# Fitting a minibinder to an NlpC/P60 protein

A tyrosine on a helix near the target's C-terminus anchors the description of this site, with greasy side chains beside it and charged ones around the rim. The target is an NlpC/P60 family protein from Flavobacteriaceae, and the binder has 64 residues. Every structure and binding outcome here comes from computation rather than experiment.

Target sequence: MLNMHKLSFLFCLLICVSGCKSSKNTTSYNSSRTSEVSRASGTIPDSDTSEIVPLAPKNEADLKALGLEIVDFAQQFEGVRYKYGGTTKKGMDCSGLVYETYKAYNINLPRVSRDMANEGIKIDLEDVKAGDLLFFKTNPKRNSINHVGLVVESRVGHVEFIHSTTSKGVITSSLAERYWYHSFEEARRIL

Starting binder: DDDEEDEEERRRRIERGRKMFLFFLKAFDLTPEQERRRQKIEENPEYFASLSFEELLAILAADQ

That tyrosine is Y181. The binder's first helix lays M20, F23 and F24 across the surface running from it to L125, while F53 on the fourth helix meets Y181, R178 and H182. Each trial makes one swap in the baseline, the best design so far.

## The N-terminus and the Y181 face

Does D3->Y show enhanced predicted affinity over the starting design? Yes, and it becomes the baseline. Neither residue holds a steady target contact from this N-terminal loop. The pose shifts, but the contacts don't explain the gain.

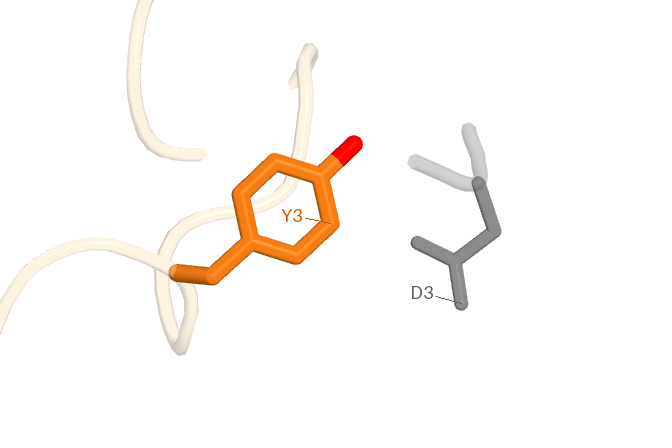
D3->Y, with the old binder laid onto the new pose and no target residue near enough to draw; close-ups show old side chains in gray, new ones in orange and target residues in blue. Throughout, dashed lines are the polar contacts of just the one model drawn; a bond that most other predictions lack is treated as absent in the text.

Is predicted binding lower or higher after F21->R? Much lower. On the first helix, F21 only grazes the target's Y181, while arginine packs against it. But the pose moves: binder G17 loses its backbone hydrogen bond to Y181, and M20 and L57 leave the target's L125 and L14. A new hydrogen bond from binder S52 to target R178 apparently cannot compensate.

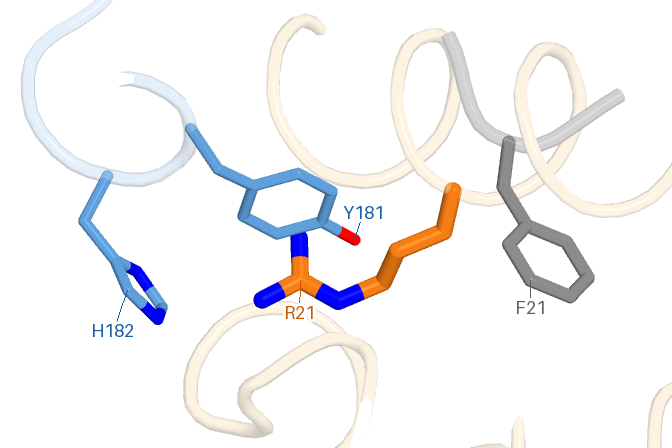
F21->R beside target Y181 and H182.

## Around G157 and R178

Should A27->K go into the affinity-maturation round? No, it seems to undermine modelled binding severely. Alanine, late in the first helix, rests against the target's G157, and with lysine no reliable pose emerges. A long, charged side chain probably has no room so near the target's backbone.

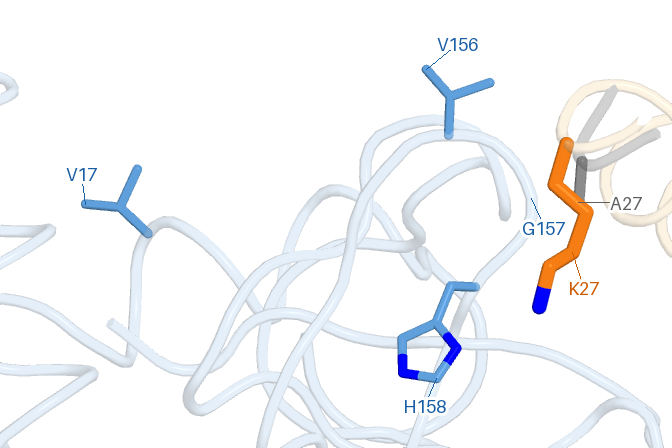
A27->K with target V17, V156, G157 and H158.

Does E54->R improve on the baseline's predicted affinity? No, it is greatly diminished, and the complex cannot be modelled with confidence. E54, on the fourth helix, forms a salt bridge with target R178 in the starting design, though it only brushes it in this baseline. Reversing the charge plausibly turns attraction into repulsion.

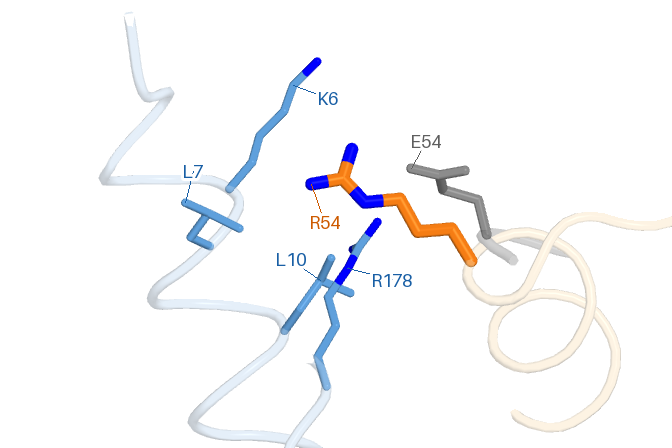
E54->R laid onto the earlier pose, with target K6, L7, L10 and R178.

Is computed binding lower or higher after F24->V? Far lower. The phenylalanine reaches from the first helix to the target's L175, A176 and Y181, while the valine variant finds no convincing placement. Valine is also hydrophobic, but likely too short to fill that space.

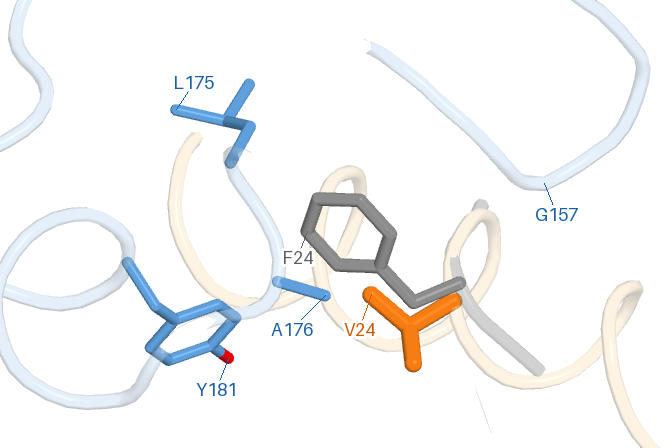
F24->V laid onto the earlier pose, with target G157, L175, A176 and Y181.

Should A27->G be carried forward? Yes, it seems to boost predicted binding, and it joins Y3 in the baseline. Where alanine presses on target G157, glycine just skims V156 and G157. The pose shifts, and binder L57 loses target L14. Glycine usually costs helix stability, but dropping the methyl group may ease a tight fit here.

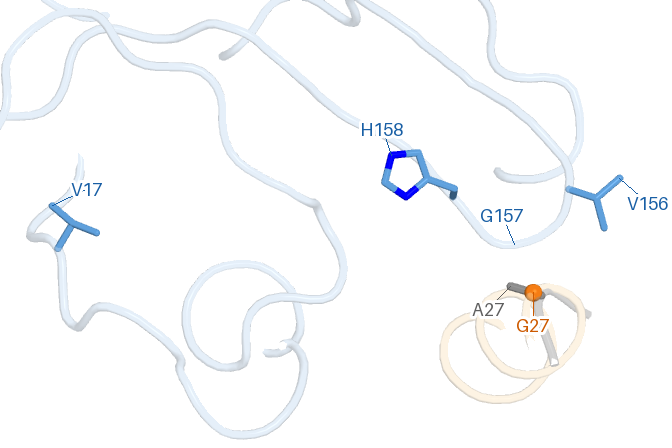
A27->G with target V17, V156, G157 and H158.

Does F53->R show enhanced predicted affinity? No, it is sharply diminished. The ring of F53 lies against the target's R178, Y181 and H182. Arginine gives up that packing and, in a shifted pose, brings its positive charge close to R178. Both changes probably hurt.

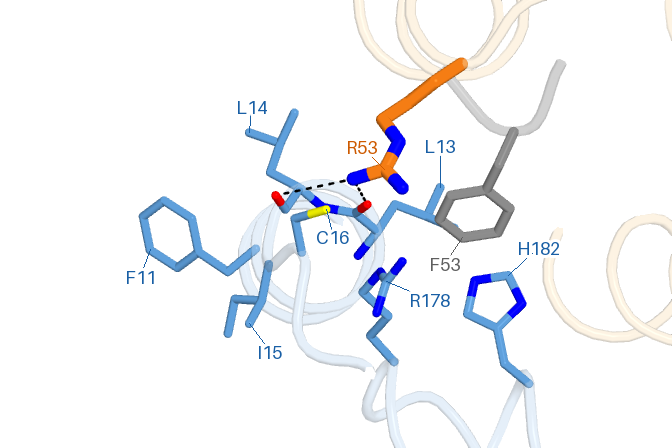
F53->R with target residues including L14, R178 and H182.

## The end of the first helix and its neighbours

Is modelled binding lower or higher after F28->L? Neither; it is essentially the same, so F28 stays. In the loop after the first helix, phenylalanine lightly touches target S8 and leucine lightly touches L14. Little seems to rest on either contact.

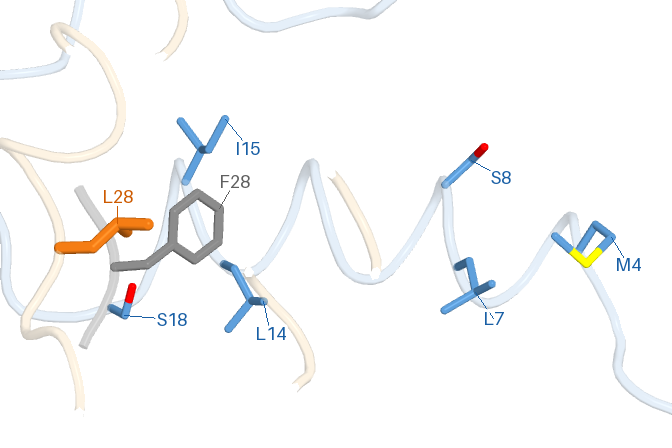
F28->L with target residues including L7, S8 and L14.

Does K26->F belong in the maturation round? No, predicted binding suffers badly, with no trustworthy pose. Lysine sits on the first helix at the edge of the interface, just reaching the target's V156 and G157. A rigid, greasy ring may suit this spot less than a flexible, charged chain, though such faint contacts leave the cause uncertain.

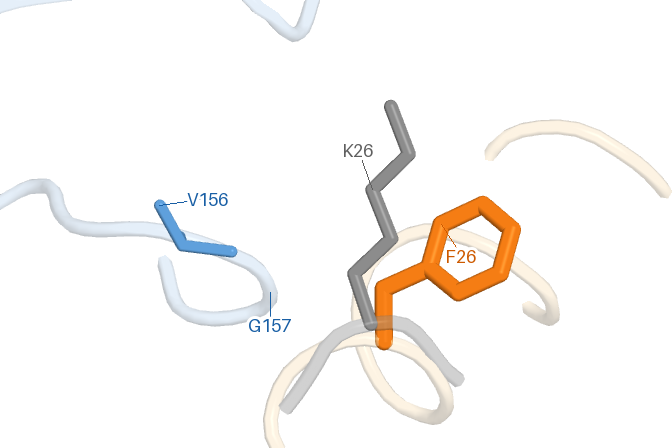
K26->F laid onto the earlier pose, with target V156 and G157.

Does F24->R enhance computed affinity? No, it falls steeply. The packing on target L175, A176 and Y181 gives way to an unresolved pose. Arginine has the length valine lacks but would put a charge on a largely nonpolar patch, so the position appears to need both bulk and hydrophobicity.

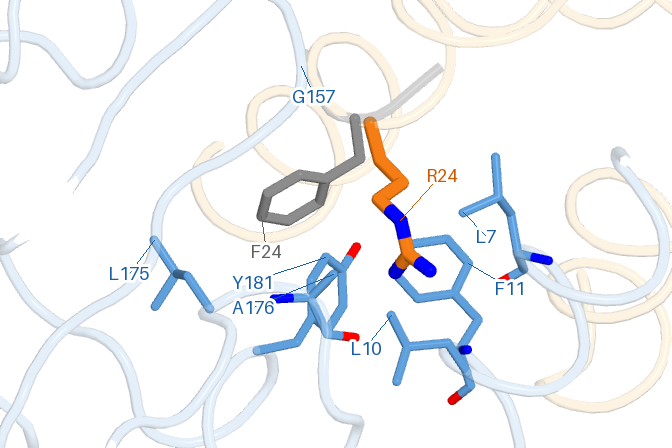
F24->R laid onto the earlier pose, with target residues including L175, A176 and Y181.

## The C-terminal tail and the L125 patch

Is predicted binding lower or higher after D63->Y? Lower, so the aspartate stays. Neither side chain makes lasting contact with the target from the binder's tail, and the interface offers no explanation for the drop.

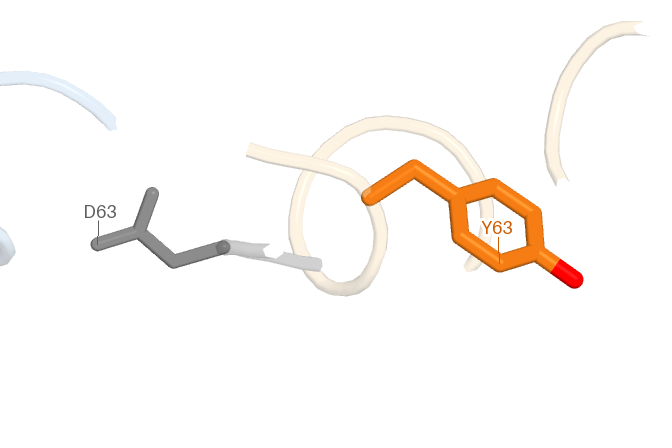
D63->Y, with the old binder laid onto the new pose and no target residue close enough to draw.

Should F23->L go forward? No, it seems to weaken modelled binding drastically. From the first helix, F23 spreads across the target's L125, E126, G157, H158 and V159, while leucine yields no dependable complex. A broad, flat ring presumably covers this surface in a way that a smaller, branched chain cannot.

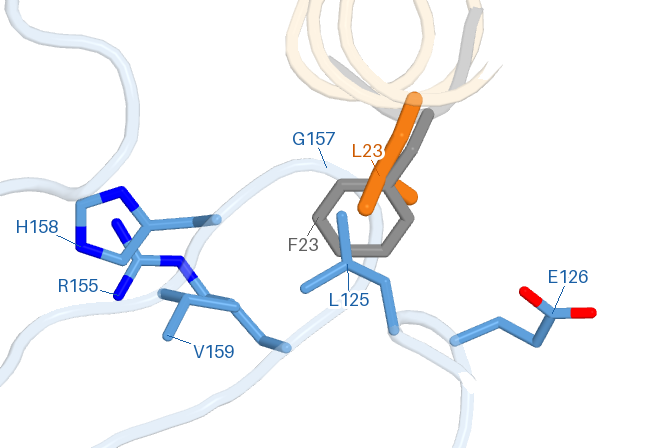
F23->L laid onto the earlier pose, with target L125, E126 and R155 through V159, except V156.

## Charged edges of the interface

Does K26->R beat the baseline's predicted affinity? No, it is comparable, and lysine is kept. The pose shifts, and glancing contacts with target V156 and G157 become glancing contacts with E126 and V156. Set beside phenylalanine, this suggests that the position tolerates long, positive side chains.

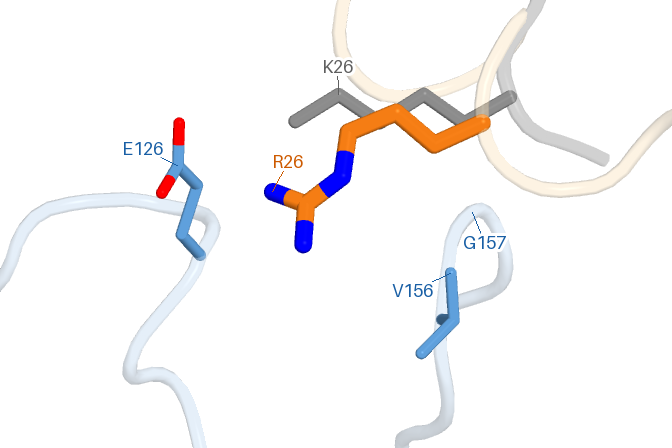
K26->R with target E126, V156 and G157.

Is computed binding lower or higher after R16->Y? Far lower, with no credible pose. R16, on the first helix, forms a salt bridge with target E185, hydrogen-bonds to the backbone of F184 and packs against both. Tyrosine has neither the charge nor the same hydrogen-bonding geometry, which likely accounts for the loss.

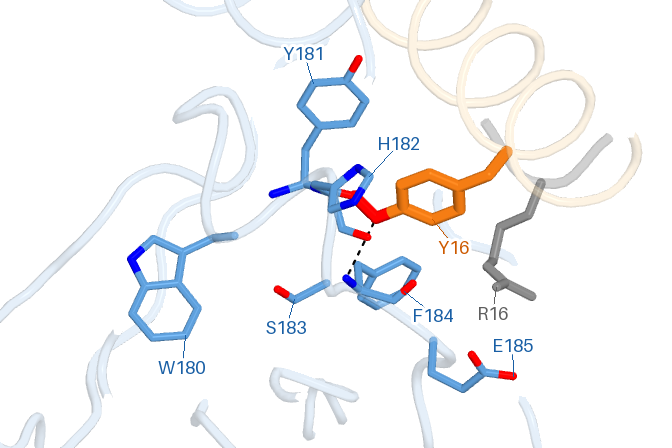
R16->Y with target W180 through E185.

Should D63->H enter the maturation round? It is optional: predicted binding seems unaffected, and the baseline keeps D63. The pose shifts, but histidine, like aspartate, has no stable hold on the target. The contacts don't say why it is tolerated when tyrosine is not.

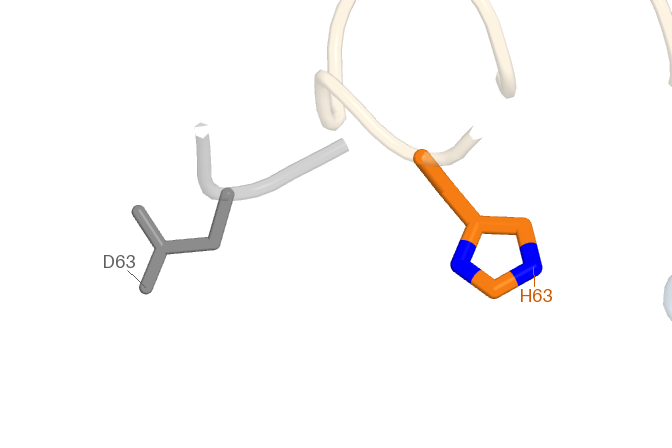
D63->H, with the old binder laid onto the new pose and no target residue within drawing range.

## Along the first helix, from G157 to Y181

Does G27->Y show enhanced modelled affinity? No, it is heavily diminished. Glycine sits lightly by the target's V156 and G157, and tyrosine leaves the binder without a reliable placement. Glycine leads alanine here, with lysine and tyrosine far behind, which points to a shortage of space.

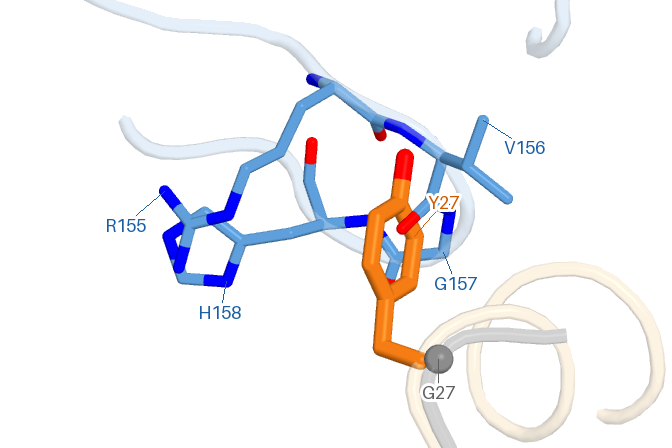
G27->Y laid onto the earlier pose, with target R155, V156, G157 and H158.

Is predicted binding lower or higher after F28->Y? Neither, and F28 remains. Tyrosine packs against target F9, where phenylalanine only grazes S8. As with leucine, changing partners in the target's N-terminal stretch makes little apparent difference.

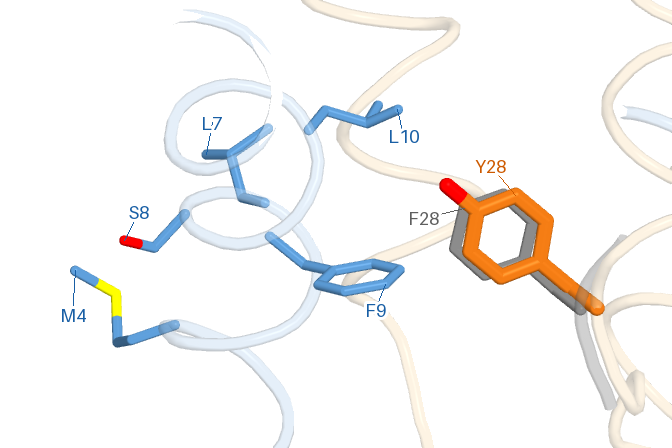
F28->Y with target M4, L7, S8, F9 and L10.

Should G17->Q go into the maturation round? Yes, it seems to strengthen predicted binding, and it enters the baseline. The pose shifts, yet the backbone hydrogen bond to target Y181 survives, and glutamine adds side-chain packing against that tyrosine. This may explain the gain, perhaps helped by glutamine's greater liking for helices.

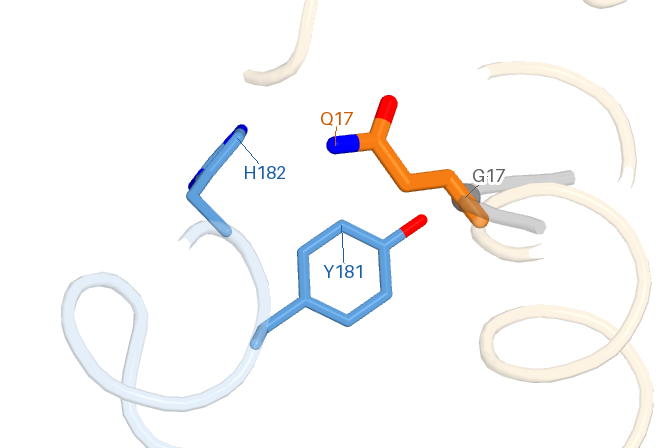
G17->Q beside target Y181 and H182.

## The assembled interface

The best design combines D3->Y, A27->G and G17->Q. Its predicted binding is far better than the starting design's, and its interface is modelled with confidence.

Final binder: DDYEEDEEERRRRIERQRKMFLFFLKGFDLTPEQERRRQKIEENPEYFASLSFEELLAILAADQ

In this model the binder's N-terminus reaches a target loop. D2 packs on K141, while Y3 makes a backbone hydrogen bond with K141 and lies against R142 and N143, contacts that were not steady when Y3 first appeared. Binder E54 pairs with target R178, and binder L57 rests on target L7.

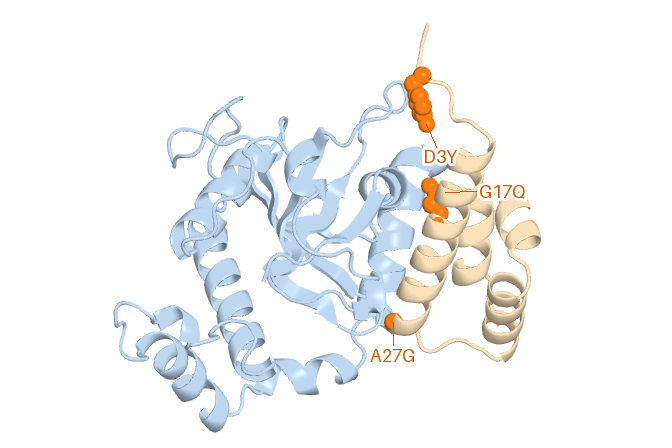
The final complex, with the target in pale blue, the binder in pale orange and side chains that differ from the start as orange spheres.

## What this target wants

The predictions favor phenylalanines at binder positions 23, 24 and 53, covering the target's L125 to V159 patch, the L175 and A176 surface, and the helix bearing Y181. M20 packs among these target residues too, though it is never varied. Around that core, they favor arginine at 16 for target E185 and F184, glutamate at 54 for R178, and glutamine at 17 against Y181. Position 27 does best with glycine, and 26 accepts lysine or arginine. Position 28 is forgiving among the residues tried, while tyrosine at 3 helps for less certain reasons.

The models argue against shrinking the rings at 23 and 24, putting arginine at 21, 24, 53 or 54, crowding position 27, and placing the aromatics tried at 16 or 26. Tyrosine at 63 carries a smaller predicted cost.